The target, a YciI-like protein from Neobacillus: MEQLYFLETAIPKKENWLQNMTEEEKAVMAQHFAYVNQLFSEGKIFFSGACTDGAMGIIIYQAESYESAFEMFQNDPLVKSGITNTDLHPFKAGHMQ

The starting design, a 91-residue minibinder: MRRIETDDGEIYYDDLELDDGDEVLVSLSAAKVSPDSDRYRVNFSGLDPYGNELNISVIVDGEPTEEEAEEYFEELSEIAREFFEELARRR

Predicted complex (target, then binder):
Amino acid sequence: MEQLYFLETAIPKKENWLQNMTEEEKAVMAQHFAYVNQLFSEGKIFFSGACTDGAMGIIIYQAESYESAFEMFQNDPLVKSGITNTDLHPFKAGHMQ
Amino acid sequence: MRRIETDDGEIYYDDLELDDGDEVLVSLSAAKVSPDSDRYRVNFSGLDPYGNELNISVIVDGEPTEEEAEEYFEELSEIAREFFEELARRR
Repeated sequence: MEQLYFLETAIPKKENWLQNMTEEEKAVMAQHFAYVNQLFSEGKIFFSGACTDGAMGIIIYQAESYESAFEMFQNDPLVKSGITNTDLHPFKAGHMQ
Repeated sequence: MRRIETDDGEIYYDDLELDDGDEVLVSLSAAKVSPDSDRYRVNFSGLDPYGNELNISVIVDGEPTEEEAEEYFEELSEIAREFFEELARRR
């Protein structure tokens, strides 16, 4: 089966969110990191990162289908909590070094 | 240090306060390297208020005990402090 790619976006709901996280948000972020680290070690994440100006965080999943990627997206603690605006999109790289 | 129990194990996290007053969120978790492995991957993450991340992975034999995880967390938190303090100096 061919590997496909899917982009998760996470956009803060408020300005300077990383500087003003509540205790609940920090707990969610800690869970999110554990989730992402596990999936990355399993080969399920092609890459992840965040805009250094705080605009958004992203994850690019490697999956065989949209349904598989959506299951991973739904299980992301960040998505489940709703502390950021999250979405999932089919993705294809145009250029890469 | 704070702790969260999950279905997949425990997560440790805290805030590191830098000299300039910024706070860095640091966290640690451990999971099997693969479903059939007896080895574990200890993952440590740090995130500053500007979106800079630090990610460190260490492979260990067996599931870390609470005492071992705490030791990893303390040691890696100091490495993270040095890293983020250096970033702050370059701003």

The site was largely helical, running from target L18 to S41, with A50, C51 and T52 at one edge. Its middle combined three alanines (A27, A30, A34) with M29 and F33, flanked by charged E23 and K26 at one end and polar N37, Q38 and S41 at the other. The binder laid its β-sheet across this surface.

All structures and binding outcomes here are computer predictions, not measurements. Each round started from the best design so far, and its edits were kept only if they improved on it.

## Round 1: I4Y/I11V/R39D

On the binder's first two strands, I4 lay against target A27 and Q31, and I11 against A30, Q31 and A34; binder R39 had no stable partner. The variant was predicted to associate less readily than the starting design. Y4 kept only Q31, V11 kept only A30, and D39 made no lasting contact. Poorer coverage of the target's alanines was the likely cost.

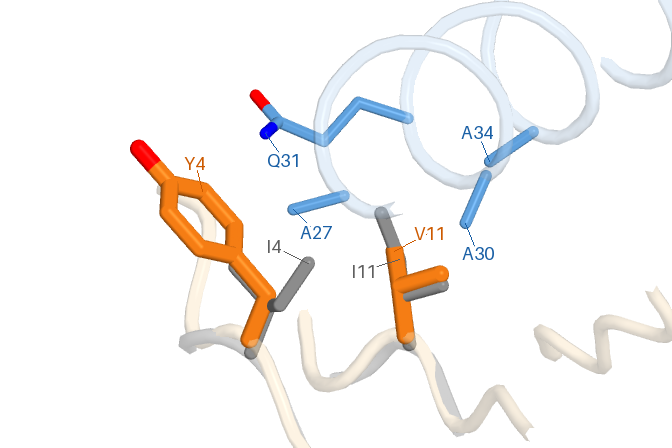
I11V and I4Y beside target A27, A30, Q31 and A34, with old side chains gray, new ones orange and target residues blue. The close-ups each come from a single predicted structure, whose polar contacts are dashed; the text follows the consensus of the predictions, so the two can differ.

## Round 2: L25E/P49A/Y50F

Binder L25, on strand 3, rested on target M21 and K26. In a binder loop, P49 met target Q19, while Y50 grazed L18, Q19, C51 and T52. Together the edits were predicted to impair binding severely, and the binder could not be placed reliably. A carboxylate in a greasy spot is a plausible cause, though the loop edits may have contributed.

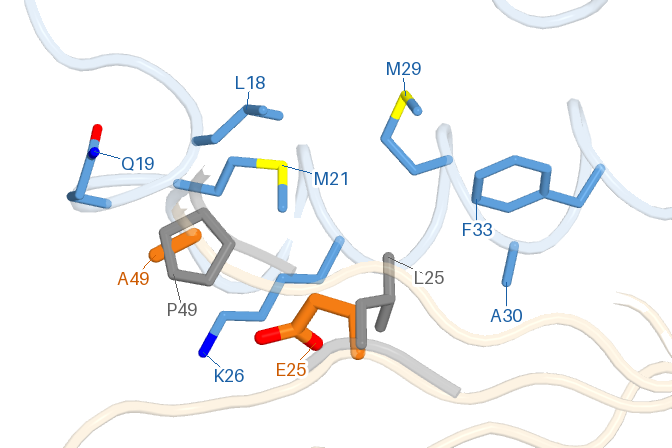
L25E and P49A near target L18, Q19, M21, K26 and M29.

## Round 3: G51A

Binder G51, on strand 5, lightly touched target L18 and A50. Predicted affinity was essentially unaltered, and glycine stayed. Alanine added only glancing contacts with target C51 and T52, suggesting room for a methyl group but little reward for it.

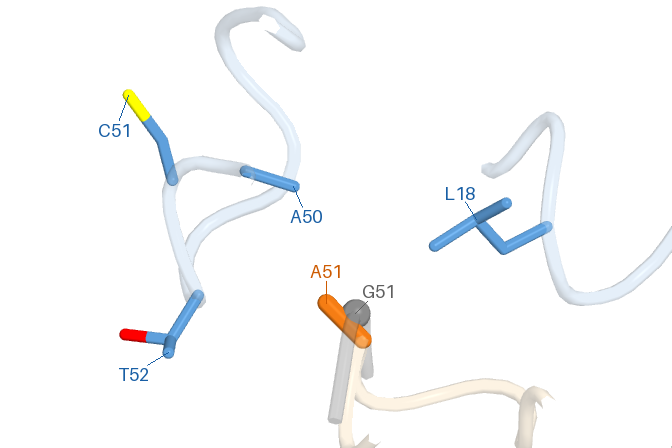
G51A beside target L18, A50, C51 and T52.

## Round 4: N43I

Binder N43, on strand 4, sat against target N37. In the model, N43I underperformed the best design so far. Isoleucine still met N37, so no lost contact explained this; a hydrocarbon may simply be a poorer neighbour for that amide.

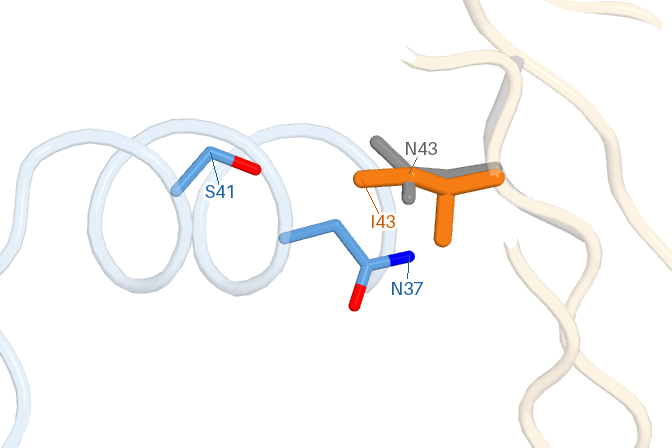
N43I beside target N37 and S41.

## Round 5: S27A/N43D

Binder S27, on strand 3, faced target A30, and N43 faced target N37. The variant was predicted to associate more readily, and both edits were carried forward. Each position kept its partner, while binder L25 gained target F33 and binder R41 gained a hydrogen bond to target Q38. Alanine probably suited the methyl of A30, and aspartate kept position 43 polar, but neither edit was tested alone.

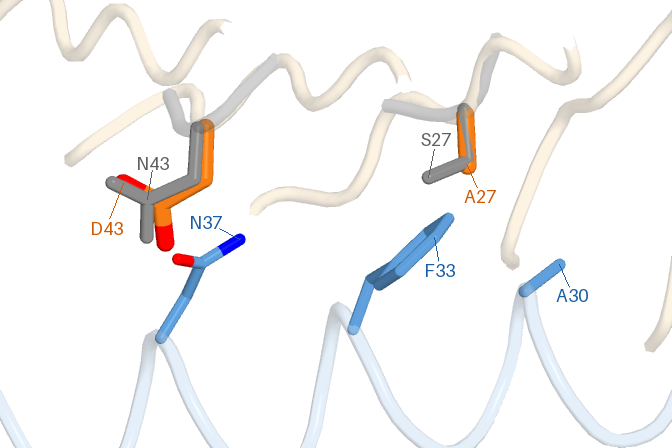
S27A and N43D with target A30, F33 and N37.

## Round 6: I11L/G51I

Binder I11 covered target A30, Q31 and A34, and G51 skimmed target L18, A50 and C51. Introducing the pair impaired predicted binding. Binder I51 settled against target L18, A50 and T52, and binder L47 also reached L18, but L11 lost A34 and binder Y13 lost target K26. The gains at the edge apparently did not repay the losses along the helix.

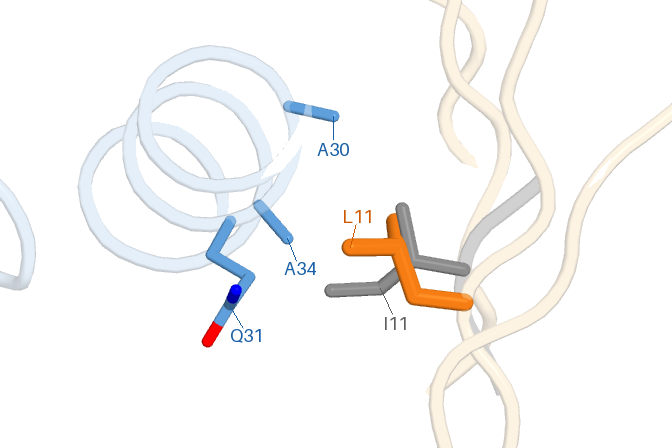
I11L against target A30, Q31 and A34.

## Round 7: D7E/A27V/L47M

Binder A27 touched target A30, and binder L47, on strand 4, touched target F33; loop residue D7 had no stable partner. Predicted affinity improved, and all three edits were kept. V27 reached F33 as well as A30, and M47 spanned target L18, M29 and F33, although binder Y13 and L25 drew away from target K26. E7 remained unengaged. Fuller hydrophobic packing around F33 seems the likeliest reason, without singling out one edit.

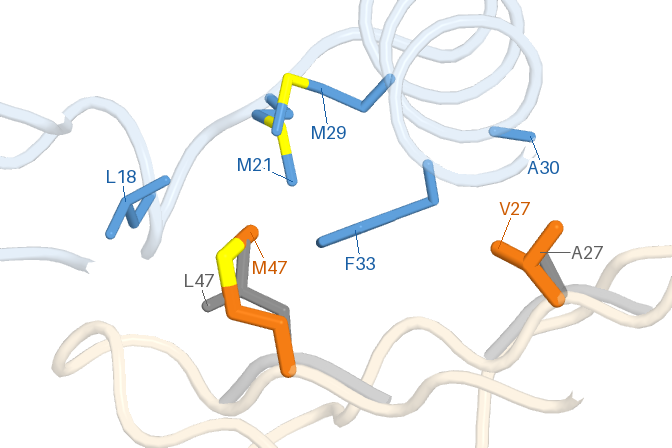
L47M and A27V among target L18, M21, M29, A30 and F33.

## Round 8: I4D/E53R

Binder I4 lay on target A27 and Q31, and E53, on strand 5, brushed target F33. The pair fell far short of the best design so far in the model. D4 traded its packing for a hydrogen bond to Q31, binder I11 lost target A34, and R53 only grazed target F33, G49 and A50. The polar bond was probably a poor substitute for buried hydrocarbon, though the charge reversal at 53 could also have hurt.

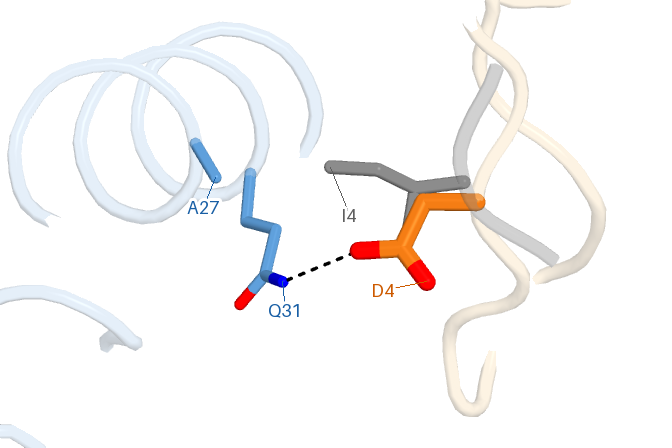
I4D beside target A27 and Q31.

## Round 9: R41H

Binder R41, on strand 4, hydrogen-bonded to target Q38 and S41 and leaned on the latter. The R41H variant was predicted to associate less readily. Histidine preserved the S41 contacts but lost Q38, presumably because it lacks arginine's reach and spread of hydrogen-bond donors.

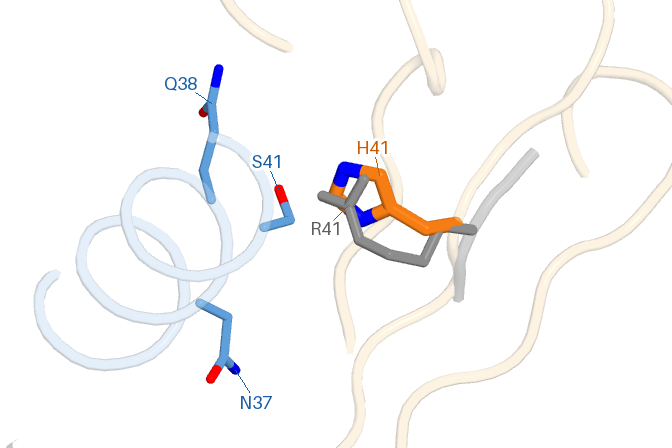
R41H with target N37, Q38 and S41.

## Round 10: I4Y

This time binder I4, still against target A27 and Q31, was changed alone. Introducing tyrosine impaired predicted binding. As in round 1, Y4 held Q31 and lost A27, suggesting that a compact branched side chain fits over that alanine better than a long aromatic one.

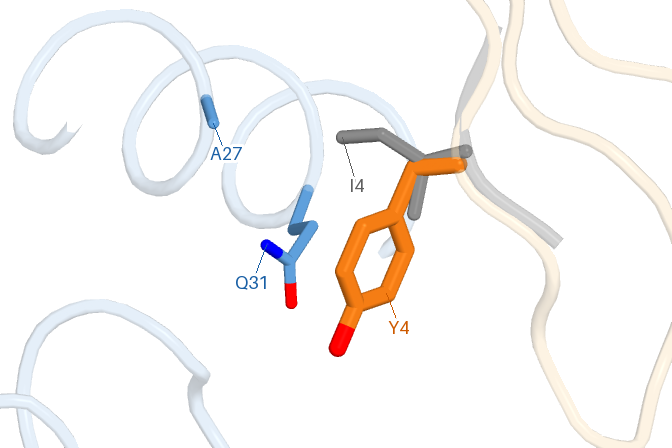
I4Y beside target A27 and Q31.

## Round 11: L25F/Y50E/N55D

Binder L25 now rested on target M29. Binder Y50 skimmed target L18, Q19, C51 and T52, and N55 just reached target N37. Predicted affinity was compromised. F25 spread over target M21, K26, M29, A30 and F33, and binder Y13 regained K26, but binder E23 lost its salt bridge to K26 and M47 lost M29. E50 slipped off L18 and Q19, while D55 changed little. The ring may have won its contacts by displacing useful neighbours.

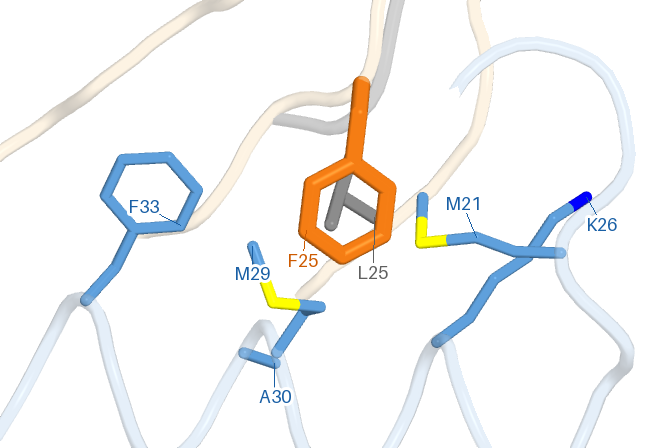
L25F among target M21, K26, M29, A30 and F33.

## Round 12: L25T/S45F

Binder L25 met target M29, while S45, on strand 4, lay against target F33 and hydrogen-bonded to N37. In the prediction, the pair greatly underperformed the best design so far, and no trustworthy arrangement of the complex emerged. Phenylalanine cannot make serine's hydrogen bond and may have crowded F33, while threonine offers less hydrophobic surface than leucine; either could have been responsible.

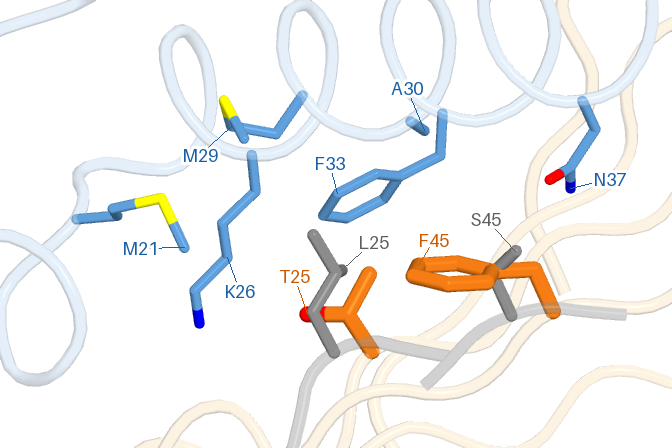
L25T and S45F near target K26, M29, F33 and N37.

## Round 13: Y50H/G51F/E53A

All three binder residues made only light contacts: Y50 with target L18, Q19, C51 and T52, G51 with L18 and A50, and E53 with F33. The variant was predicted to associate far less readily. F51 pressed on target L18, A50, T52 and G54, but H50 and A53 disengaged and binder M47 lost target M29. As in round 6, bulk at 51 coincided with losses elsewhere, perhaps by shifting the sheet.

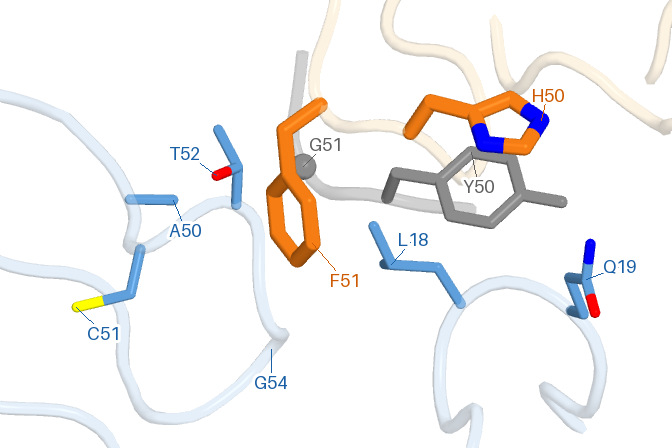
G51F and Y50H near target L18, Q19, A50, C51, T52 and G54.

## Round 14: I4Y/I11S/E53Y

Binder I4 and I11 together covered target A27, A30, Q31 and A34, and E53 grazed target F33. These edits severely impaired predicted binding, leaving no dependable complex to inspect. I4Y was already unfavorable alone, and a small polar residue at 11 probably stripped more packing from the same patch. The part played by Y53 was unclear.

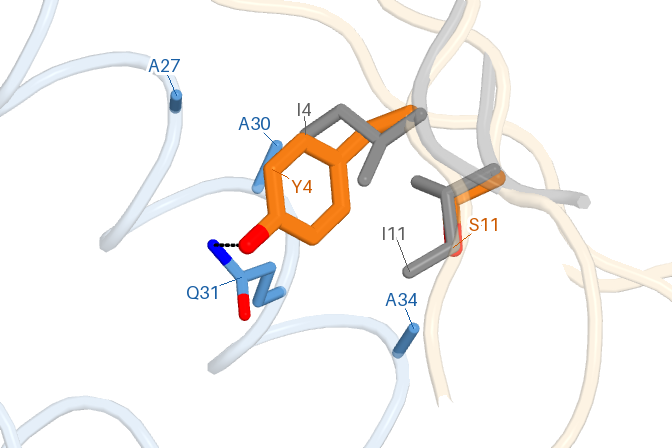
I4Y and I11S with target A27, A30, Q31 and A34.

## Round 15: Y13R/A31Y

Binder Y13, on strand 2, covered target A27 and A30, and binder A31, on strand 3, just reached target Q38. Predicted affinity was badly compromised. R13 kept both alanines and formed a salt bridge with target E23, while Y31 lay on target Q38 and S41 and hydrogen-bonded to S41 and the N37 backbone. However, binder R41 lost its bonds to Q38 and S41, and binder I11 lost A30. The new tyrosine may have competed with R41 for its partners.

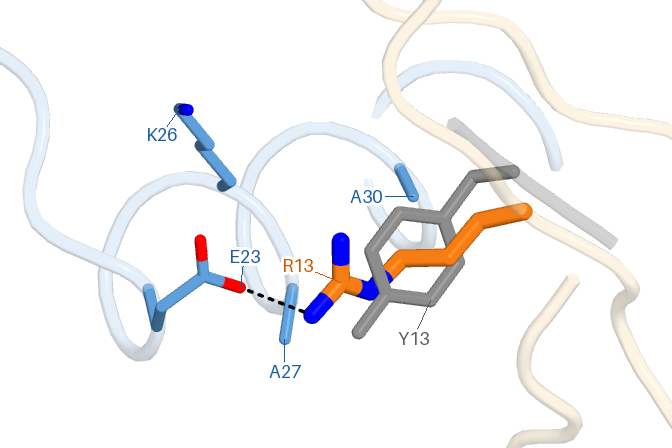
Y13R beside target E23, K26, A27 and A30.

## Round 16: R41T/M47Y/E53I

Binder R41 bonded to target Q38 and S41, M47 spanned target L18, M29 and F33, and E53 brushed F33. The set ranked far below the best design so far in the model. T41 and I53 had no stable partners, Y47 kept only F33, and binder I11 and S45 lost their packing on target A30 and F33, respectively. Threonine was probably too short, and tyrosine too rigid to follow the surface as methionine had.

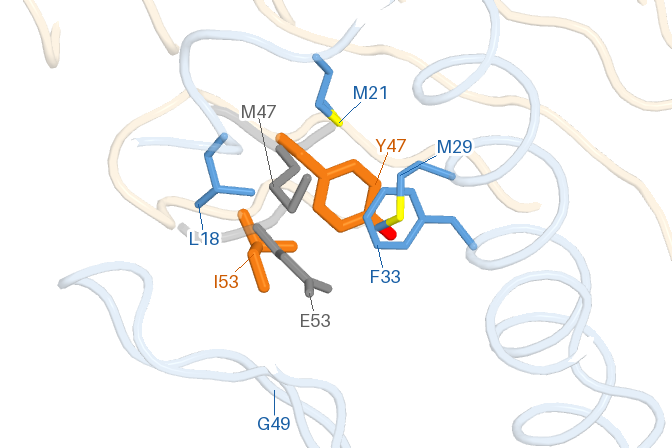
M47Y and E53I near target L18, M21, M29, F33 and G49.

## Round 17: E23D/L25S/E53A

Binder E23 formed a salt bridge with target K26, L25 met target M29, and E53 skimmed target F33. The variant was predicted to associate far less readily, and its position on the target was uncertain. Shortening the acid may have strained the bridge, but notably every variant with a polar residue at 25 fared this way, always alongside other edits.

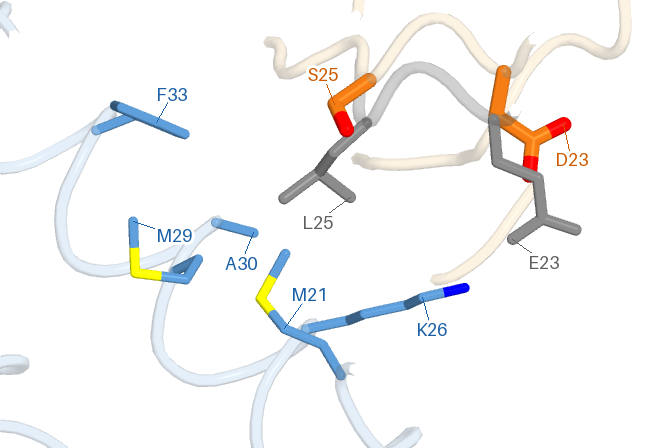
L25S and E23D near target M21, K26, M29 and F33.

## Round 18: A69S

Binder A69, in the first helix, had no lasting contact with the target. Introducing serine improved predicted binding, and the edit was kept. S69 did not engage the target either, though binder L25 regained target K26. The effect may have been indirect; the contacts do not really explain it.

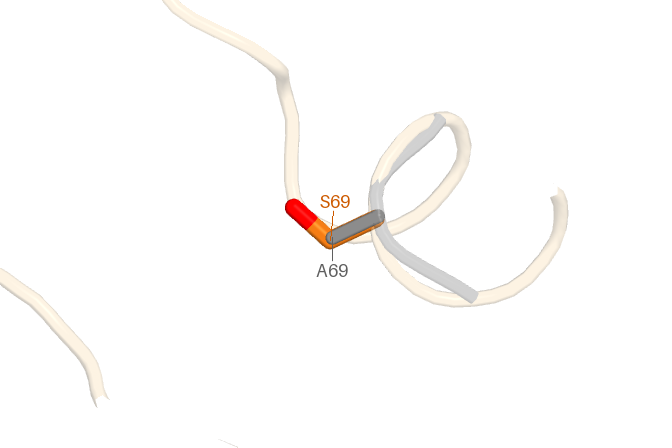
A69S, with no target residue close enough to be drawn.

## The final design and what the target wants

The best design overall carried D7E/S27V/N43D/L47M/A69S and was predicted to bind far better than the start, with a confidently modelled interface.

Its sequence: MRRIETEDGEIYYDDLELDDGDEVLVVLSAAKVSPDSDRYRVDFSGMDPYGNELNISVIVDGEPTEEESEEYFEELSEIAREFFEELARRR

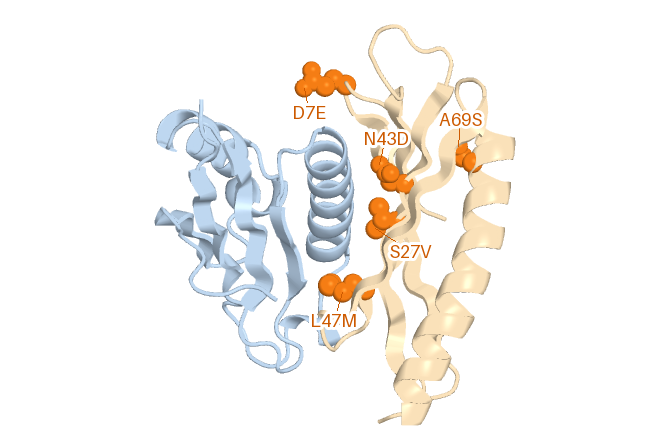
The final complex, with the target pale blue, the binder pale orange and side chains that differ from the start as orange spheres.

The predictions favor a sheet with moderately sized hydrophobic side chains over the middle of the site. Binder I4 and I11, alongside Y13, covered target A27, A30, Q31 and A34. Binder L25, V27 and flexible M47 filled in around target L18, M29, A30 and F33, with small S45 fitting beside F33 and bonding to N37.

At the ends they favor polar partners: a long hydrogen-bond donor at binder 41 for target Q38 and S41, and a small polar residue such as aspartate at binder 43 beside target N37. The best design also retained salt bridges from binder D15 and E23 to target K26, and from binder R2 to target E23, with binder P49 against target Q19.

They argue against tyrosine at binder 4, histidine at 41 and isoleucine at 43, each tested alone. Combined edits suggest, less certainly, keeping isoleucine at 11 and avoiding polar residues at 4 and 25 and bulky replacements at 25, 31, 45, 47 and 51. New contacts tended to bring no predicted benefit when they came at the expense of the central packing.